Student: How does a binder grip a strand edge and its neighbouring loops, where backbone groups and asparagines need hydrogen-bond partners right beside greasy side chains? That is the problem posed by this site on a ferredoxin from Planctomycetia.

The target sequence is: MTAEWKYAIRLSDIPESGIAECVIDGRIVALFTVENTIQAVDGICPHQGGSLANGSLHGCVIRCPWHGWEYDIHTGQHQSIPSVCIETFGTRIVNGCVEVKLS

The starting nanobody is: QVQLQESGGGLVQAGGSLRLSCAASGSITRFDTMGWYRQAPGKQRELLASIYKETLTSYADSVKDRFTISRDNAKNTVYLQINSLKPEDTAVYYCNSERIDRRGDVYDYWGQGTQVTVSS

Folding the sequences together gives this model.
Amino acid sequence: MTAEWKYAIRLSDIPESGIAECVIDGRIVALFTVENTIQAVDGICPHQGGSLANGSLHGCVIRCPWHGWEYDIHTGQHQSIPSVCIETFGTRIVNGCVEVKLS
Amino acid sequence: QVQLQESGGGLVQAGGSLRLSCAASGSITRFDTMGWYRQAPGKQRELLASIYKETLTSYADSVKDRFTISRDNAKNTVYLQINSLKPEDTAVYYCNSERIDRRGDVYDYWGQGTQVTVSS
Repeated sequence: MTAEWKYAIRLSDIPESGIAECVIDGRIVALFTVENTIQAVDGICPHQGGSLANGSLHGCVIRCPWHGWEYDIHTGQHQSIPSVCIETFGTRIVNGCVEVKLS
Repeated sequence: QVQLQESGGGLVQAGGSLRLSCAASGSITRFDTMGWYRQAPGKQRELLASIYKETLTSYADSVKDRFTISRDNAKNTVYLQINSLKPEDTAVYYCNSERIDRRGDVYDYWGQGTQVTVSS
């Protein structure tokens, strides 16, 4: 399958917090507005399935609300466990909307 | 009755820089989202950069470290600073604005393009 840009959310619908959750082709994606850019990651913490969009963002690190696992939103890398990484996705702004490139 | 007009293109040696401008005029001159695209001969049009309102930006990976989009709302103008130019950056560069009204109708505005040619 060729990776394609998919609609995620209208820019005007992103909450003031800068954190949004969207569902794209059945996948849950978390979006973070940081440093005047948008970052997209797998929205589900691999530990036990917590929603990363419900977590707390400090700088570029998202902390899962369930057990406090932390991930760098640019790389997906768990901040303490080298073997744990979440998928990250490309983003772009088109026509007042955010699009995400899955895969 | 909306016009976008690009300027600032030209011939430049590899490693050089240009600043492209896109001025909006007509019945609508303020857009929340503005973007820059390019199209080289025989290739599909490529989105390079977008800016939402004042500060939120995105860039294609191919240009992320070399191109910078900005805007001047007082002049209804969006800019693309293009640095460290390579021969493969040779293309016609277009600015674009898209607007979605409250009924969901999409209005798509394009300039005529400005040629950038990068010699080795």

Tutor: Every structure and change in binding here is a prediction, not a measurement. Numbering runs sequentially along each chain, without an antibody scheme. The target offers strand residues T37, I38 and T91 to V94, loop residues N36, N95 and G96, and L11 on a helix. The binder meets them mainly through CDR2. Each trial alters the parent, the best design so far.

Student: Take Y52→N + L56→R + S58→W + I100→K. In the binder's CDR2, Y52 touches target L11, L56 lies against N36, T37, I38 and I93, and S58 meets R92 and hydrogen-bonds to the I93 backbone. I100, in CDR3, has no steady contact. Would this compromise the binder's hold?

Tutor: Yes, severely, by prediction, and no reliable pose emerges. Burying arginine among isoleucines could be costly, but four simultaneous substitutions hide the cause.

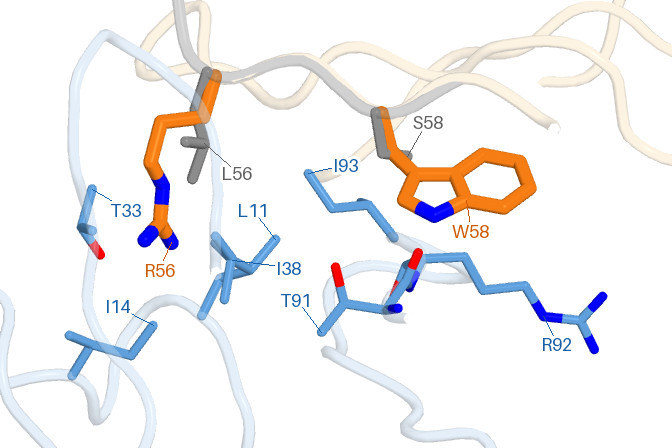
L56→R and S58→W overlaid on the parent's pose near target I38, R92 and I93, with old side chains gray, new ones orange and target residues blue. Dashes in these pictures mark polar contacts in a single prediction; the description keeps to bonds found in a majority of the models.

Student: Binder T57, in CDR2, makes a backbone-to-backbone hydrogen bond with target N36. Would you keep or drop T57→H?

Tutor: Keep it; predicted binding improves, making this the parent. Histidine retains that bond, adds another to the N36 backbone, and rests against N36 and T37. Its flat, polar ring probably suits a loop offering both a surface and a bonding partner.

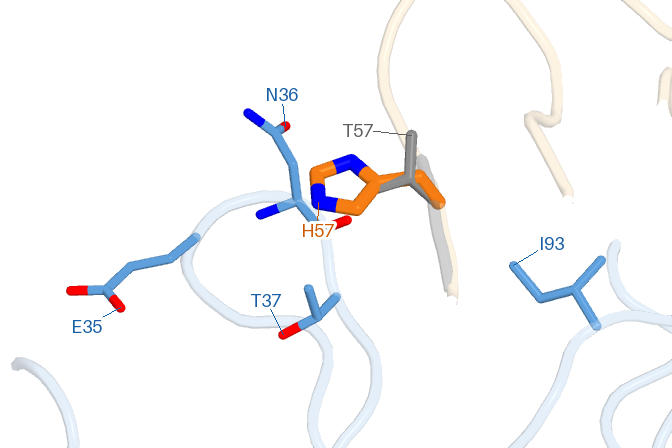
T57→H beside target E35, N36 and T37.

Student: Binder T55 touches target N36 and hydrogen-bonds to it. Does T55→V improve or worsen binding?

Tutor: It worsens it in the prediction. Valine still touches N36, but the hydrogen bond disappears. Since valine is nearly threonine's shape, the missing hydroxyl is the likely reason.

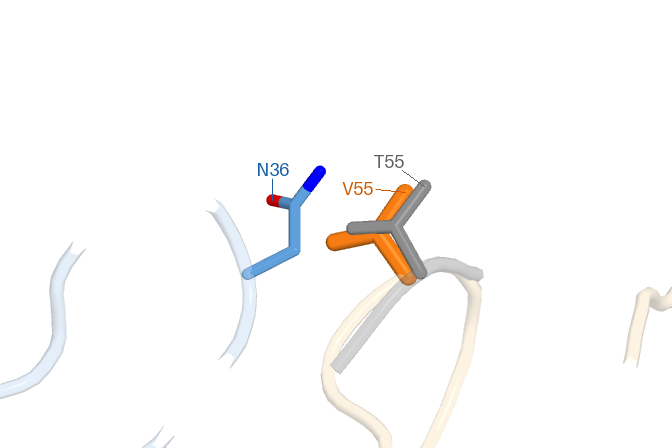
T55→V beside target N36.

Student: Would T55→L, a larger side chain at that same N36 contact, compromise the hold?

Tutor: Yes, it likely would. Leucine also touches N36 without bonding to it. Extra hydrocarbon apparently cannot replace a polar partner for the asparagine, so T55 stays.

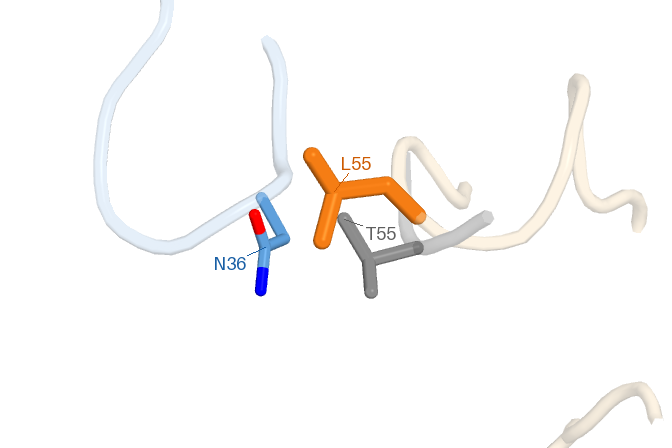
T55→L next to target N36.

Student: Y52→N + T55→S + L56→I + H57→S alters the binder's contact with target L11 and three residues gripping the N36 loop. Keep or drop?

Tutor: Drop it; predicted binding suffers greatly, and the binder has no convincing placement. Shrinking two rings and reshaping the leucine may remove too much fitted surface, though no single substitution can be blamed.

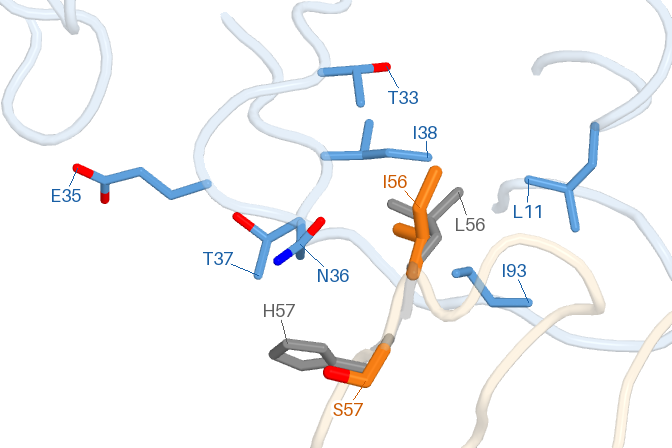
L56→I and H57→S overlaid on the parent's pose near target N36, T37, I38 and I93.

Student: Next is S50→T + E98→A + I100→T + V106→T. Binder S50 and E98 touch target I93 and N95 respectively, each bonding to its partner's backbone. I100 grazes R10, N95 and G96, and V106 grazes N95. Better or worse?

Tutor: Much worse, as modelled, with no dependable pose. Alanine cannot make glutamate's side-chain hydrogen bond, which may contribute, but the other substitutions could matter too.

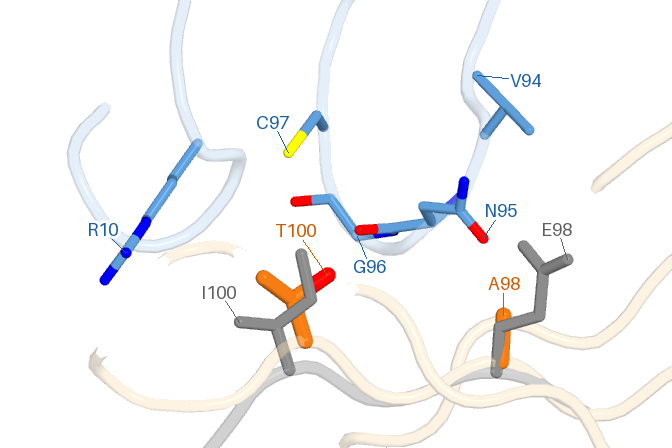
I100→T and E98→A overlaid on the parent's pose near target R10, N95 and G96.

Student: Would Y52→F + S58→K + D101→P + G104→P compromise the hold? Binder Y52 meets target L11, S58 meets R92 and I93, and D101 and G104, in CDR3, only brush R10.

Tutor: Yes, the predicted loss is large, and the pose becomes uncertain. Lysine beside target R92 could be repelled, and two prolines could distort CDR3; this trial cannot separate those possibilities.

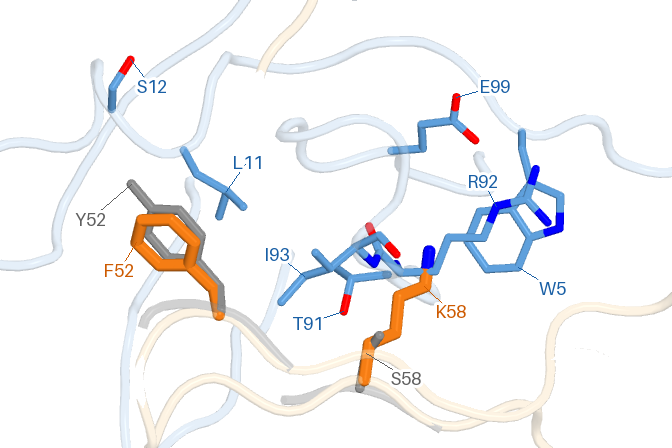
Y52→F and S58→K overlaid on the parent's pose near target L11, R92 and I93.

Student: Binder R102, in CDR3, has no lasting target contact. Would you keep R102→S?

Tutor: Either way; predicted binding hardly shifts, so the parent stands. Serine makes no steady contact either, suggesting this position lies outside the interface.

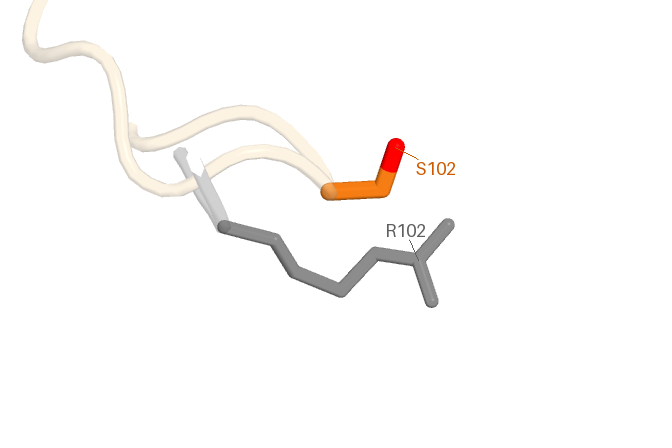
R102→S with the parent overlaid on the variant's pose and no target residue close enough to draw.

Student: Can you tell me whether L56→T helps or hurts? That binder leucine spans target N36, T37, I38 and I93.

Tutor: It is predicted to hurt badly. Threonine reaches only I38. Binder Y52 picks up I93, but T55 loses its bond to N36, and H57 loses its added bond to that residue's backbone. Leucine probably both fills a hydrophobic space and positions its neighbours for bonding.

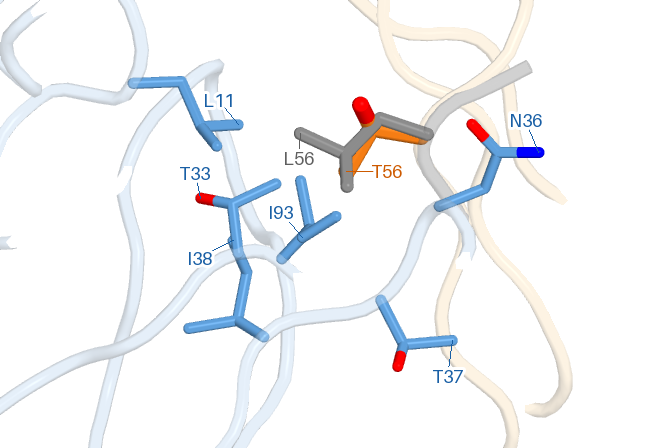
L56→T among target N36, T37, I38 and I93.

Student: Consider Y52→G + I100→L + R102→I + G104→H. Binder Y52 rests on target L11, I100 and G104 skim the target around R10, and R102 has no steady partner. Would the hold be compromised?

Tutor: Yes, probably. H104 gains a hydrogen bond to R10, but G52 hardly reaches L11, and T55 stops packing against N36. L100 makes only glancing contact and I102 nothing steady. Losing the tyrosine ring may outweigh the new bond, although neither is isolated.

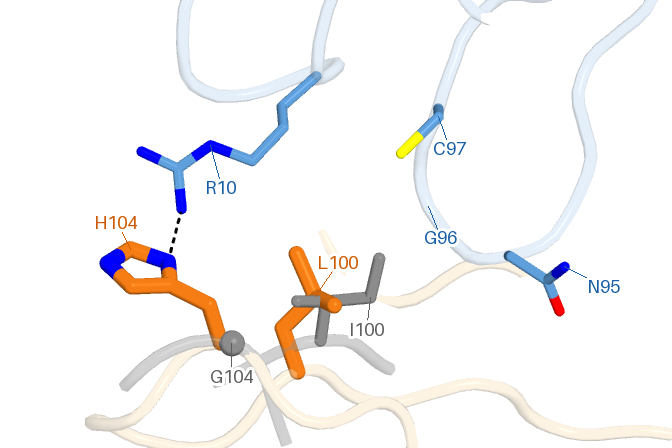
I100→L and G104→H near target R10, N95 and G96.

Student: What about Y52→Q + L56→V + G104→A + V106→F? The first two binder positions cover target L11 and the I38 and I93 patch; the others brush R10 and N95. Keep or drop?

Tutor: Drop it; computed binding falls sharply, leaving no trustworthy pose. Shortening L56 is a suspect, given the threonine result, but it has company here.

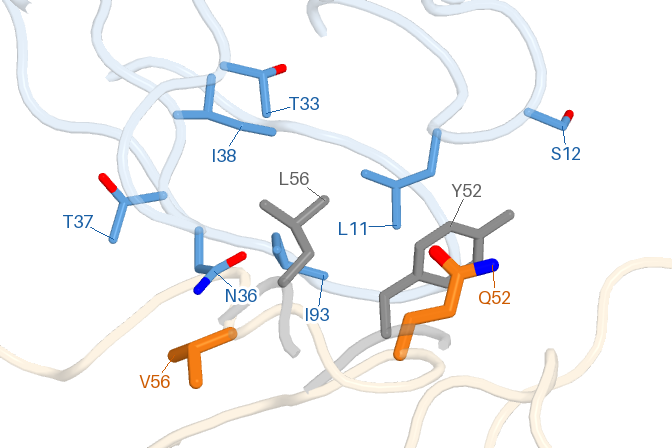
L56→V and Y52→Q overlaid on the parent's pose near target L11, I38 and I93.

Student: Does T55→S + L56→E + S58→R + E98→K improve or worsen binding? Those binder residues meet target N36, the isoleucine patch, R92 with I93, and N95, respectively.

Tutor: The prediction is far worse, without a settled pose. Possible causes include a carboxylate among isoleucines, an arginine facing R92, and a lysine unable to accept glutamate's hydrogen bond.

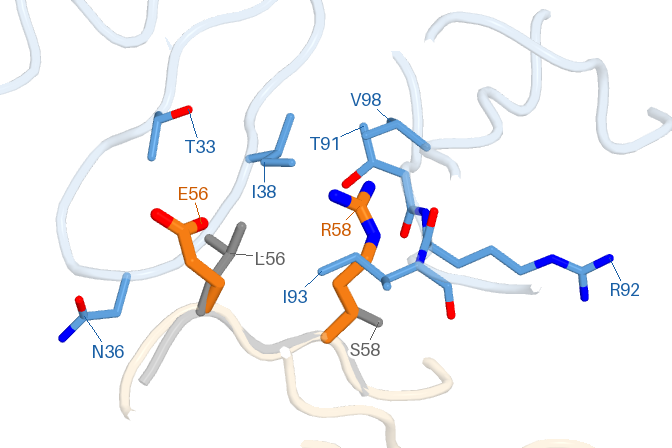
L56→E and S58→R overlaid on the parent's pose near target I38, R92 and I93.

Student: Binder H57 bonds to the backbone of target N36 and leans on N36 and T37. Would H57→N compromise the hold?

Tutor: Yes, the expected loss is large. Only the backbone-to-backbone bond survives at this position. Binder T55 also loses its grip on N36, and E98 its bond to the N95 backbone. Polarity alone seems insufficient: asparagine lacks histidine's ring and favors an extended backbone less than the original threonine does.

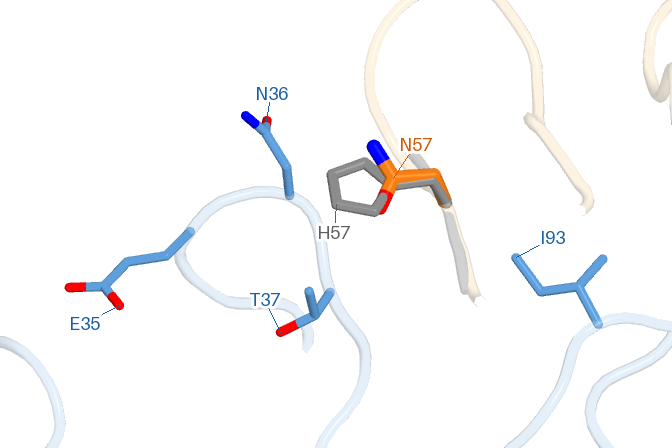
H57→N beside target E35, N36 and T37.

Student: Binder G104 just grazes target R10. Would you keep or drop G104→K?

Tutor: Either way; modelled binding is about the same, and the parent is retained. Lysine finds no steady partner, perhaps pointing into solvent. Binder E98 gains a bond to the backbone of target G96, without evident benefit.

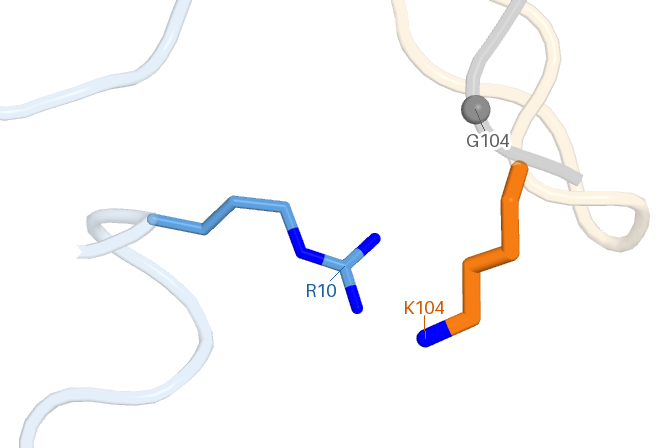
G104→K near target R10.

Student: Binder D108, in CDR3, makes no steady contact. Does D108→H improve or worsen binding?

Tutor: It improves it, by prediction, and becomes the parent. H108 hydrogen-bonds to target N95, and E98 gains a bond to the G96 backbone. That second bond also appeared with G104→K, so histidine reaching the N95 amide is the likelier explanation.

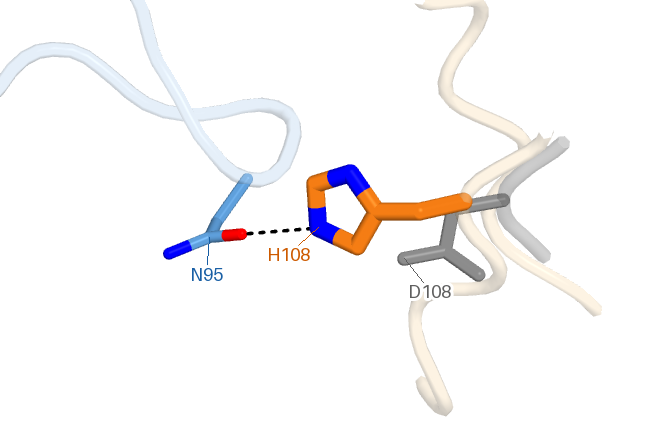
D108→H beside target N95.

Student: Would L56→V alone compromise the hold, where the binder's leucine covers target N36, T37, I38 and I93?

Tutor: Yes, heavily in the prediction, and no credible pose remains. Valine is hydrophobic, so greasiness is apparently not enough. Like threonine, it is shorter than leucine and branches near the backbone, which suggests that reach and shape matter.

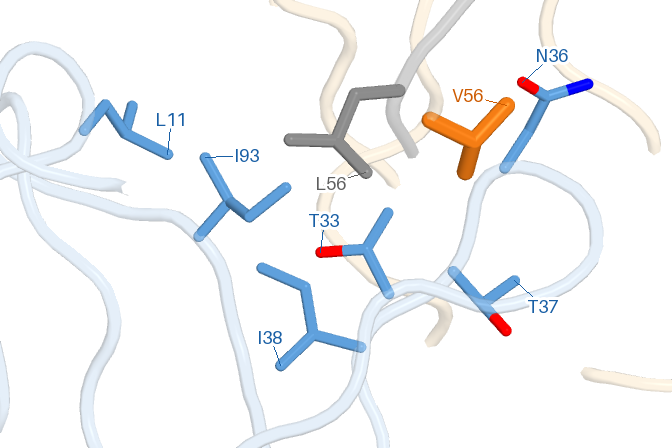
L56→V overlaid on the parent's pose near target N36, T37, I38 and I93.

Student: Binder T29, in CDR1, has no consistent target contact. Keep or drop T29→S?

Tutor: Either way; predicted binding barely moves, and the parent stays. Serine is also out of contact, so the lost methyl presumably matters little.

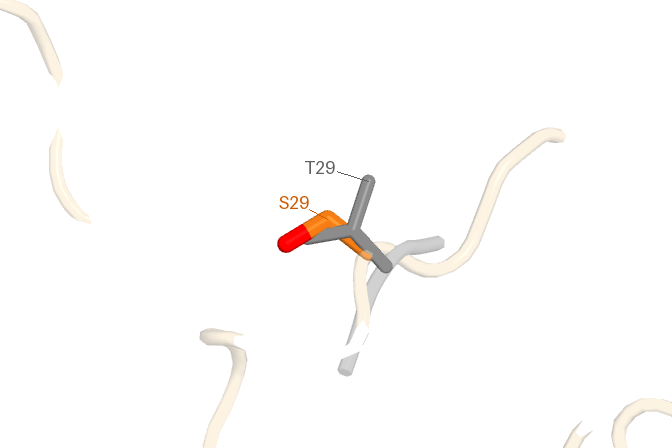
T29→S with no target residue close enough to draw.

Student: Does R102→S help or hurt in this parent, where the binder's arginine still lacks a steady partner?

Tutor: Neither; it looks neutral in the prediction and is not adopted. Serine stays clear of the target. Binder E98 stops packing against N95, apparently at little cost.

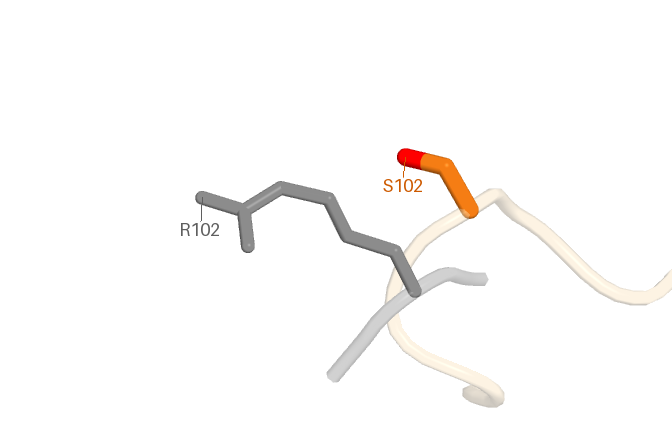
R102→S with no target residue near enough to show.

Student: Would T29→S + T33→I + S50→N + R102→S compromise the hold? Binder T33, in CDR1, grazes target L11, I93 and G96. S50 touches I93 and bonds to its backbone, while T29 and R102 have no steady contacts.

Tutor: Unlikely; the hold would probably tighten, and all four are carried forward. I33 packs against L11 and I93, N50 preserves both kinds of contact with I93, and the serines remain out of contact. Each serine substitution was neutral alone, which points toward I33, N50 or both. Isoleucine plausibly covers the hydrophobic patch better than threonine, but its share is not isolated.

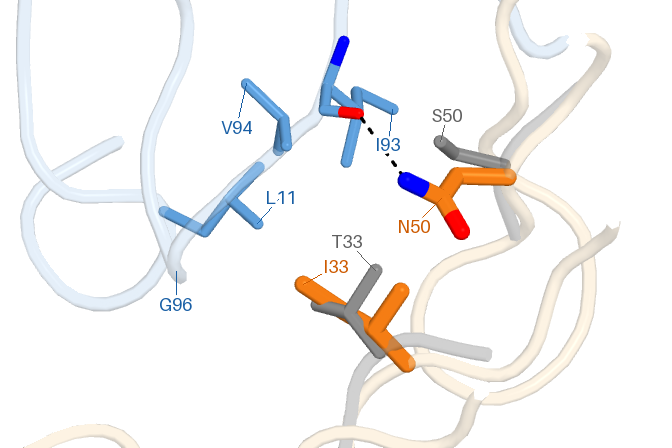
T33→I and S50→N near target L11, I93, V94 and G96.

Student: Which design comes out best overall?

Tutor: That last one, carrying T29→S + T33→I + S50→N + T57→H + R102→S + D108→H. It is predicted to bind far better than the start, with a confidently modelled interface.

Its sequence is: QVQLQESGGGLVQAGGSLRLSCAASGSISRFDIMGWYRQAPGKQRELLANIYKETLHSYADSVKDRFTISRDNAKNTVYLQINSLKPEDTAVYYCNSERIDSRGDVYHYWGQGTQVTVSS

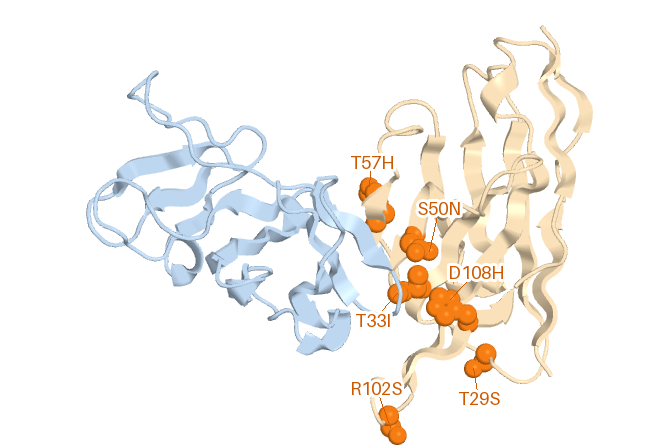
The whole final complex, with the target pale blue, the binder pale orange and side chains that differ from the start as orange spheres.

Student: So what does this target want from a binder?

Tutor: The predictions favor a fitted hydrophobic centre ringed by hydrogen bonds. Binder position 56 needs leucine's reach into target I38 and I93. Binder I33 and Y52 cover L11, and framework L47 rests on V94, though none of those three was tested alone.

At the target's N36 loop, the predictions favor threonine's hydroxyl at binder position 55 and histidine's ring at 57. Binder N50 and S58 supply polar partners for the I93 backbone, while E98 and H108 engage the loop at N95 and G96. Binder positions 29, 102 and 104 tolerate the single substitutions tried.

The predictions argue against short, branched residues at 56, purely hydrocarbon side chains at 55, and asparagine at 57. Charges at 56 and large residues at 58 also look risky, though that evidence comes only from combined substitutions.